Interviewer: The target is a DUF4833 domain-containing protein.

Its sequence: MKSHPTNKVVEYLLILFLTTYVLPGYAQEGYPVPPFNKNRLFYIQHSKNHNTFVYDAFIQDGNIQADKPVNVYKIAYTEKGKLTPLTLIQRKFAFGIKSKRLSANVYEMQLAASKKVTFYLNLVKSGMPKVHVTVNNRKMFLDRIFLKIKEGTSGIKVKLDYALFYGTDFDTGQNIIERTVPKE

The starting minibinder: SEKEEYKKRDIELYKLLKEKTEELKEKGIPPDLVIMYIVIYMQDDFDPDDDNEELKKLLEKDDFDVDDDD

Predicted starting complex, target first:
Amino acid sequence: MKSHPTNKVVEYLLILFLTTYVLPGYAQEGYPVPPFNKNRLFYIQHSKNHNTFVYDAFIQDGNIQADKPVNVYKIAYTEKGKLTPLTLIQRKFAFGIKSKRLSANVYEMQLAASKKVTFYLNLVKSGMPKVHVTVNNRKMFLDRIFLKIKEGTSGIKVKLDYALFYGTDFDTGQNIIERTVPKE
Amino acid sequence: SEKEEYKKRDIELYKLLKEKTEELKEKGIPPDLVIMYIVIYMQDDFDPDDDNEELKKLLEKDDFDVDDDD
Repeated sequence: MKSHPTNKVVEYLLILFLTTYVLPGYAQEGYPVPPFNKNRLFYIQHSKNHNTFVYDAFIQDGNIQADKPVNVYKIAYTEKGKLTPLTLIQRKFAFGIKSKRLSANVYEMQLAASKKVTFYLNLVKSGMPKVHVTVNNRKMFLDRIFLKIKEGTSGIKVKLDYALFYGTDFDTGQNIIERTVPKE
Repeated sequence: SEKEEYKKRDIELYKLLKEKTEELKEKGIPPDLVIMYIVIYMQDDFDPDDDNEELKKLLEKDDFDVDDDD
């Protein structure tokens, strides 16, 4: 305890501790939370830095747009949150969406990088767009995917240690996290 | 020029990614989220002006998809 003249230092420290744990824009592992968007489906983050790939439904007049149901872009947090489009390689090999319309406002989707995970996009009763996915036999409304690099790997030889799927349990509404490990 | 070097780098990245996906297919290993991380490491700090017409033609002509083996 310092012998300074007032309790104001302790008061500021208490306020600082409370505000740092509830600051908007920061979430798990100290990562930023993308700004609110009513059409937000989910976003992808990774252990290299805070840059974030964001997936928003394209909705006009209450309908998901069949020619481009999802808009995908990057928030470059390493550049103060600059919004940038995907490059051709990012779209074709990794973060782009390949979709199939099942019915009005219902789409089956996959990331360009993977056939292993199938996402379903639809409007729920309130008219909000949602994506659900089943991971480890557990169905969730998806919020976030986090990709963890295997330490000591980089470049073309990089390996994924695990992926985390964050969401809400489809049936109970509980916040859940499911972990997957890539097959070698 | 620097512009031409960036275009060559992107062509080489395309070739590397295509080779990696074919390697996985030959081993019977389905492409997975690791491809996504490879792209992150190779392009995350890259902010290209997308005027690479040779790359566009390669992507369209091959009708390439990381998971397209149906």

Designer: All structures and binding outcomes here are computational estimates, and none has been measured.

Interviewer: What does changing the binder's tyrosine 37 to alanine do?

Designer: Computed binding goes up, and this mutant becomes the template, the best design so far and the basis for comparison. On helix 2, the tyrosine lies against target His46, Leu147, Ile149, Val158 and Leu160, and hydrogen-bonds to Ser47 and the Lys48 backbone. Alanine keeps only Ile149, but binder Asp32 gains a backbone hydrogen bond with target Ala113. A smaller side chain may let the helix settle better.

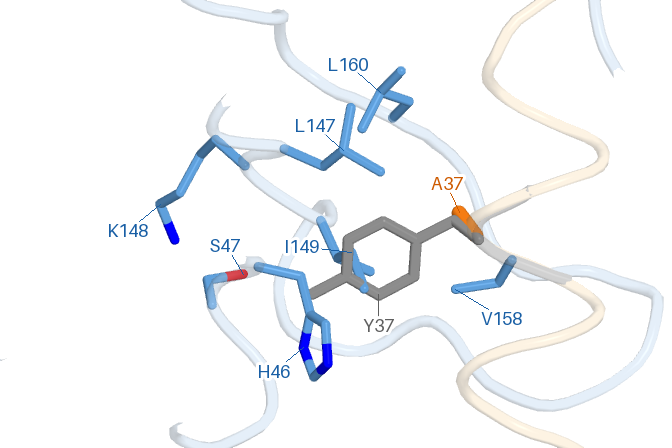
Tyrosine 37 to alanine, old side chain gray and new orange, with target residues including His46, Ile149 and Val158 in blue. Throughout, dashed lines are the polar contacts of just the one model drawn; the description keeps to bonds found in a majority of the models.

Interviewer: And aspartate 32 to proline, phenylalanine 64 to leucine and aspartate 69 to leucine?

Designer: That mutant ranks worse. The leucines reach target Phe93 and Leu88, but proline gives up hydrogen bonds to target Ala113 and Ser114 and a salt bridge with Lys116. Those losses may matter, though no substitution is isolated.

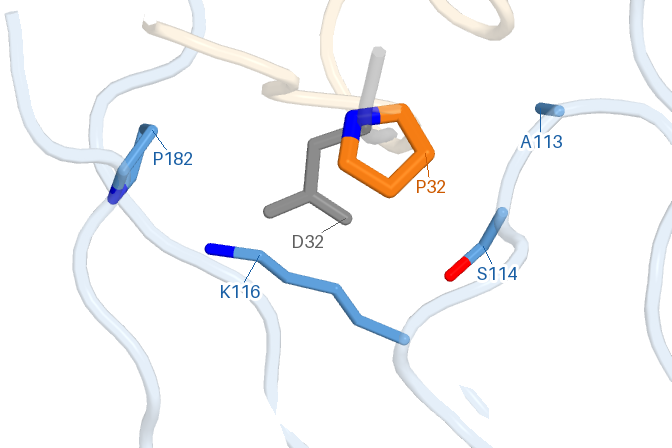
Aspartate 32 to proline, beside target Ala113, Ser114 and Lys116.

Interviewer: What about isoleucine 29 to leucine, isoleucine 35 to leucine and leucine 59 to methionine?

Designer: The ranking hardly moves. Position 29 leaves target Glu184, position 35 trades target Phe93 for Ala113, and position 59 trades target Lys92 for Ile89. All stay hydrophobic, which may explain the tolerance.

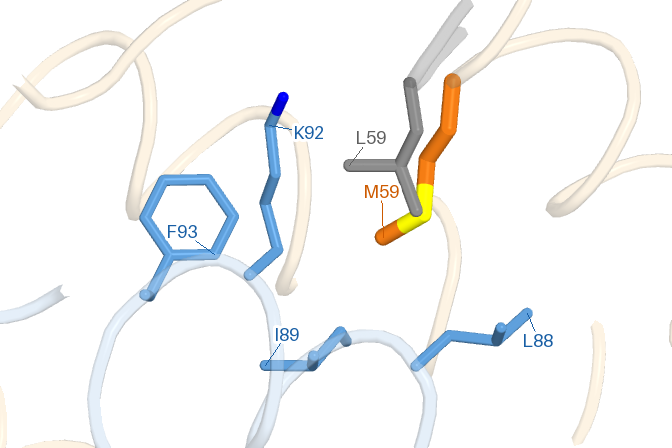
Leucine 59 to methionine, beside target Leu88, Ile89 and Lys92.

Interviewer: Aspartate 68 to glutamate?

Designer: Computed binding stays about level. This loop aspartate only grazes target Lys92, and glutamate, with the same charge, finds no lasting partner.

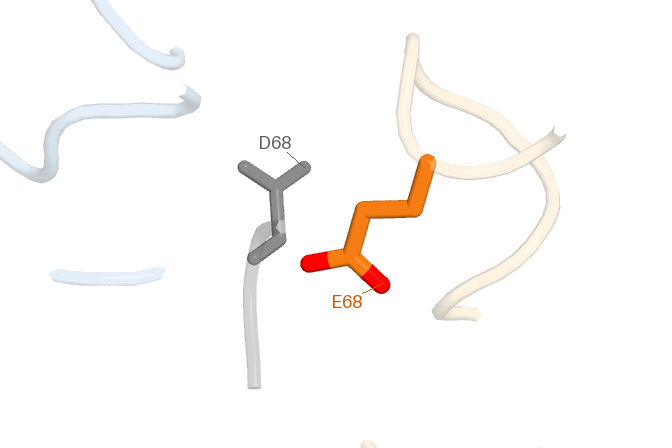
Aspartate 68 to glutamate, with the old binder laid onto the new pose and no target residue near enough to draw.

Interviewer: Tyrosine 41 to alanine?

Designer: It ranks about the same. The ring rests against target Lys48, Ile149, Ser154 and Val158, while alanine keeps just Val158. Nearby binder residues gain hydrophobic contacts, perhaps compensating.

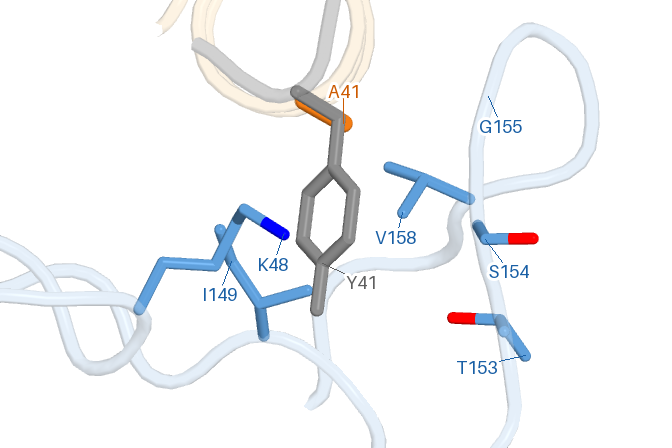
Tyrosine 41 to alanine, beside target Lys48, Ser154 and Val158.

Interviewer: How do tyrosine 14 to tryptophan, valine 39 to histidine and leucine 55 to methionine fare?

Designer: Computed binding drops sharply, and no reliable complex is predicted. The original residues cover a largely hydrophobic target helix, including Leu88, Ile89, Phe93 and Ala94. Larger or more polar groups may fit it poorly.

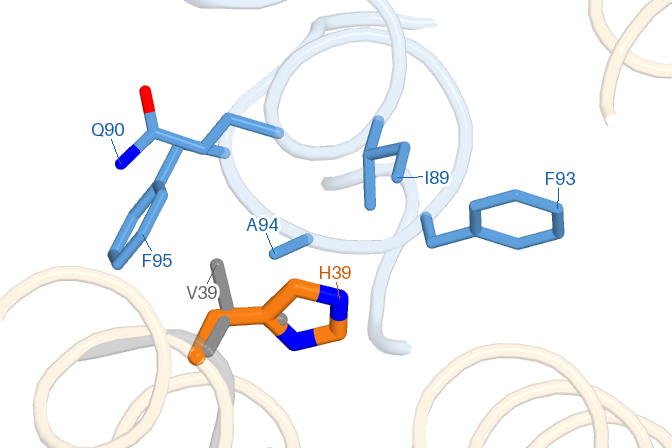
Valine 39 to histidine, beside target Ile89, Gln90 and Ala94.

Interviewer: Leucine 24 to valine, leucine 55 to glycine and aspartate 67 to glycine?

Designer: By the model, this mutant is far less likely to bind, and its placement is uncertain. In the template, Leu24 brushes target Glu184, Leu55 covers target Leu88 and Ile89, and Asp67 meets target Ser99. Glycine 55 could remove that cover and loosen helix 3, though the other substitutions may contribute.

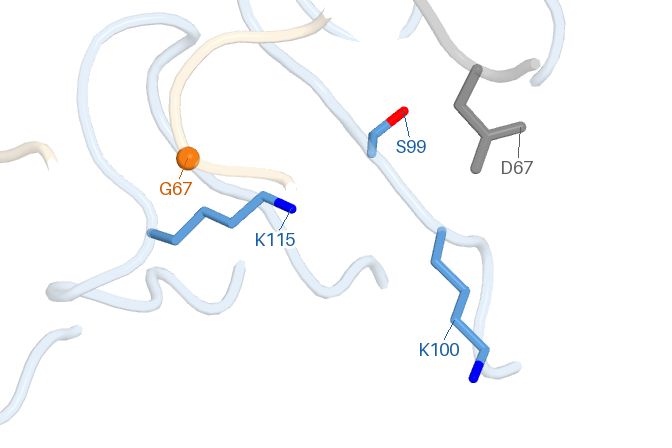
Aspartate 67 to glycine, laid onto the template's pose, beside target Ser99, Lys100 and Lys115.

Interviewer: Leucine 24 to isoleucine, isoleucine 40 to leucine and aspartate 68 to asparagine?

Designer: It ranks far worse. Positions 24 and 68 make little contact before or after. Position 40 keeps target His46 and Phe95 but exchanges Lys48 for Phe53, and the binder shifts. Side-chain shape there may matter, although its effect is not isolated.

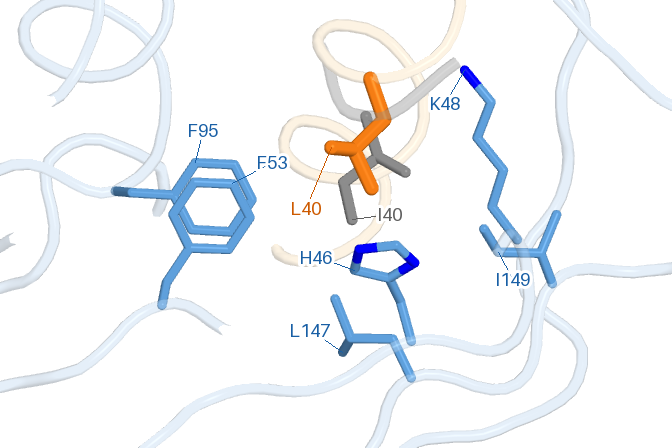
Isoleucine 40 to leucine, beside target His46, Lys48, Phe53 and Phe95.

Interviewer: What happens with tyrosine 41 to glutamine?

Designer: Computed binding is essentially unchanged. Like alanine, glutamine retains only target Val158, again suggesting that the ring is dispensable.

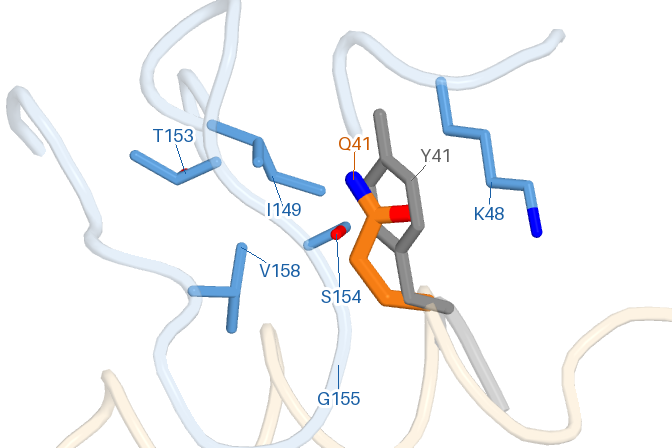
Tyrosine 41 to glutamine, beside target Lys48, Ser154 and Val158.

Interviewer: Isoleucine 38 to tyrosine, tyrosine 41 to tryptophan and aspartate 67 to glutamine?

Designer: Computed binding goes down. Position 38 loses target Ile156, and position 41 loses target Ile149 while gaining a backbone hydrogen bond to Lys48. The glutamine adds hydrogen bonds to target Leu111, Ser114 and Lys115. Bulkier rings may crowd helix 2 enough to outweigh these gains.

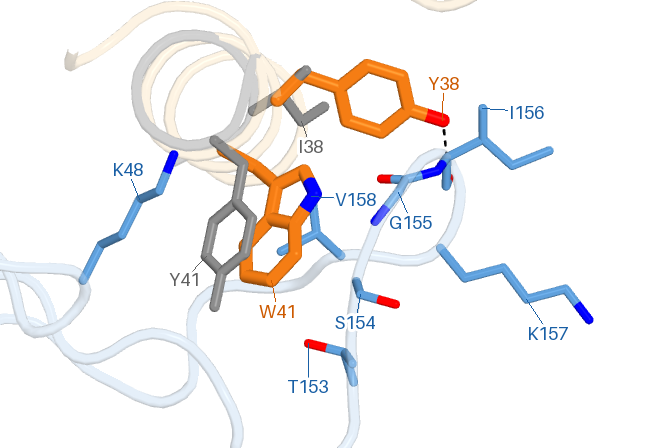
Tyrosine 41 to tryptophan and isoleucine 38 to tyrosine, beside target Lys48, Ile156 and Val158.

Interviewer: Valine 34 to serine, isoleucine 40 to valine and tyrosine 41 to alanine?

Designer: The model finds it about as likely to bind. Position 34 only skims the target either way, and alanine keeps target Val158. Valine 40 holds target His46, Lys48 and Phe95 and adds Ile149. It branches next to the backbone like isoleucine, which may preserve the fit.

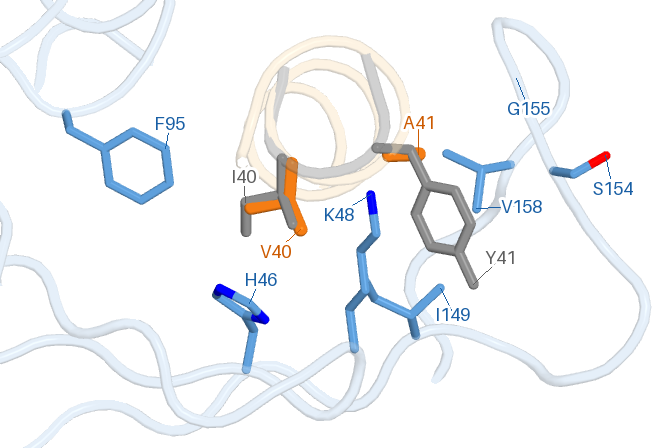
Isoleucine 40 to valine and tyrosine 41 to alanine, beside target His46, Phe95 and Val158.

Interviewer: Leucine 17 to lysine?

Designer: Computed binding falls steeply, leaving no dependable arrangement of the two chains. This helix 1 leucine sits against target Phe93, and burying a charge there is probably costly.

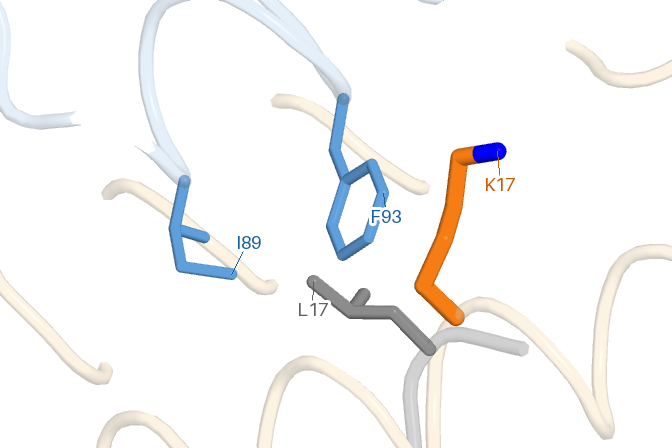
Leucine 17 to lysine, beside target Ile89 and Phe93.

Interviewer: Aspartate 10 to serine, phenylalanine 64 to leucine and aspartate 70 to isoleucine?

Designer: This ranks far worse, and the model cannot place it with confidence. The aspartates lightly touch target Ile89 and Lys68, while the phenylalanine leans on target Lys92. Both mutants with leucine 64 rank lower, which casts suspicion on it without proving it responsible.

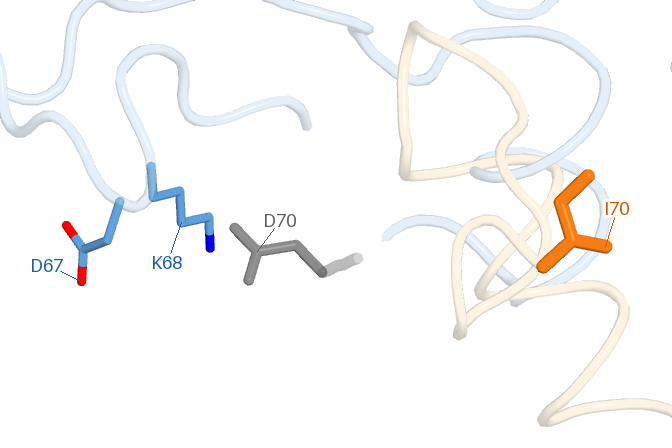
Aspartate 70 to isoleucine, laid onto the template's pose, beside target Asp67 and Lys68.

Interviewer: And aspartate 10 to leucine, leucine 24 to asparagine and isoleucine 38 to leucine?

Designer: Binding is far less likely, by the model. Position 10 still grazes target Ile89, position 24 loses a faint contact with target Glu184, and position 38 keeps target Ile156 and Val158. Binder Asp32 loses its salt bridge, but the contacts do not readily explain so large a drop.

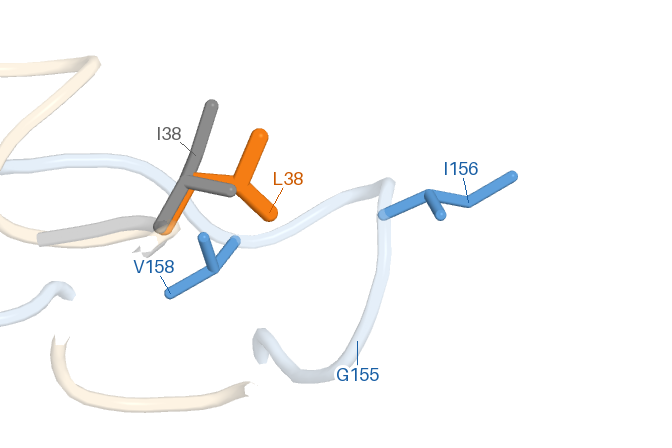
Isoleucine 38 to leucine, beside target Gly155, Ile156 and Val158.

Interviewer: Aspartate 32 to glycine, aspartate 47 to glutamate and leucine 59 to glutamate?

Designer: This mutant ranks better and becomes the template, with alanine 37 retained. Glutamate 59 still lies along target Leu88 and Lys92 and adds a salt bridge with Arg91. Glutamate 47 keeps the bridge to target Lys82, touches Thr84 and no longer sits close to the like-charged Glu79. Glycine 32 gives up the aspartate's hydrogen bonds and salt bridge. Better charge pairing elsewhere may outweigh that loss, but the credit cannot be divided.

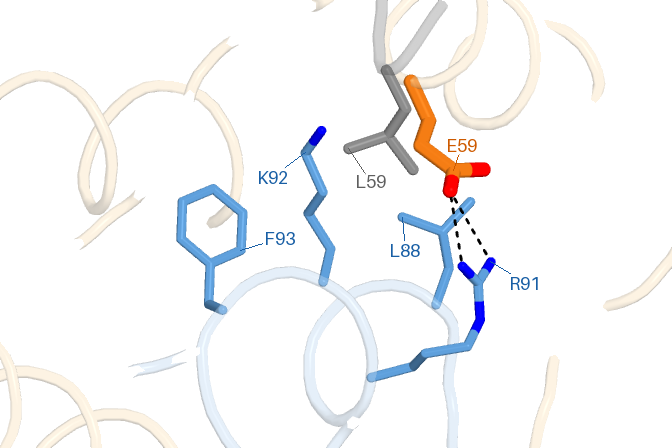
Leucine 59 to glutamate, beside target Leu88, Arg91 and Lys92.

Interviewer: Leucine 17 to glycine?

Designer: Against the new template, computed binding goes down. Glycine scarcely reaches target Phe93. Together with the lysine result, this suggests that the ring needs a sizeable hydrophobic partner here.

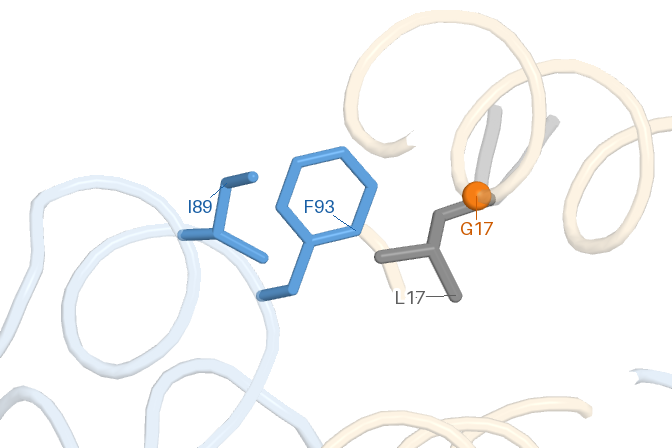
Leucine 17 to glycine, beside target Ile89 and Phe93.

Interviewer: Glutamine 43 to glycine?

Designer: The ranking is about the same. The hydrogen bond to target Thr87 and packing against Thr87 and Ile89 disappear, leaving a light touch on Gln90. Binder Asp49 picks up target Thr87 and a hydrogen bond to the Leu88 backbone, possibly making up the difference.

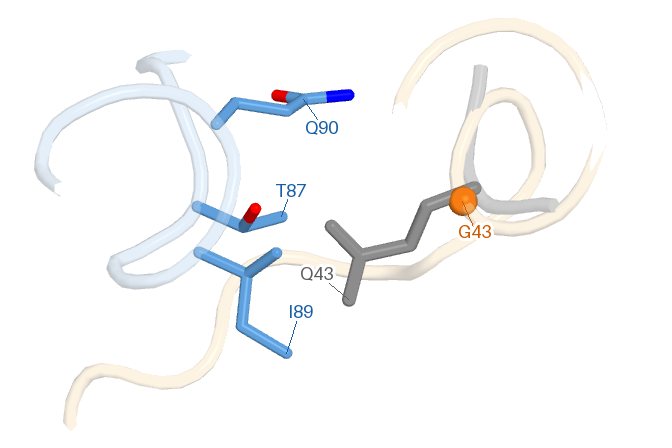
Glutamine 43 to glycine, beside target Thr87, Ile89 and Gln90.

Interviewer: Which design ranks highest overall?

Designer: The one carrying tyrosine 37 to alanine, aspartate 32 to glycine, aspartate 47 to glutamate and leucine 59 to glutamate. It ranks far better than the start, and its interface is confidently predicted.

Its sequence: SEKEEYKKRDIELYKLLKEKTEELKEKGIPPGLVIMAIVIYMQDDFEPDDDNEELKKLEEKDDFDVDDDD

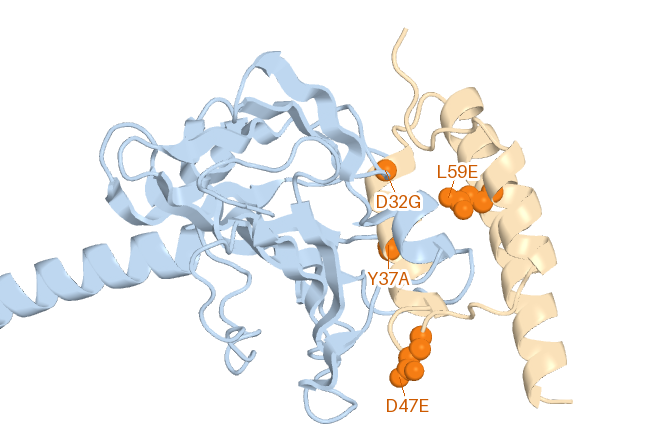
The whole final complex, target pale blue and binder pale orange, with side chains that differ from the start as orange spheres.

Interviewer: What does this target want from a binder?

Designer: The predictions favor hydrophobic cover for the target helix running from Leu88 to Phe95. Binder Leu17 has the clearest support, and Tyr14, Met36, Val39, Leu55 and Phe64 share that surface. On binder helix 2, they favor a small residue at 37, with isoleucine at 38 and isoleucine or valine at 40, although the evidence for those two positions comes from combined substitutions. So does the case for glutamates at 47 and 59, facing target Lys82 and Arg91. Binder positions 41 and 43 tolerate smaller side chains.

The predictions argue against lysine or glycine at 17 and tyrosine at 37. Less certainly, they discourage larger rings at 38 and 41, leucine at 40 or 64, and disturbing Val39 or Leu55.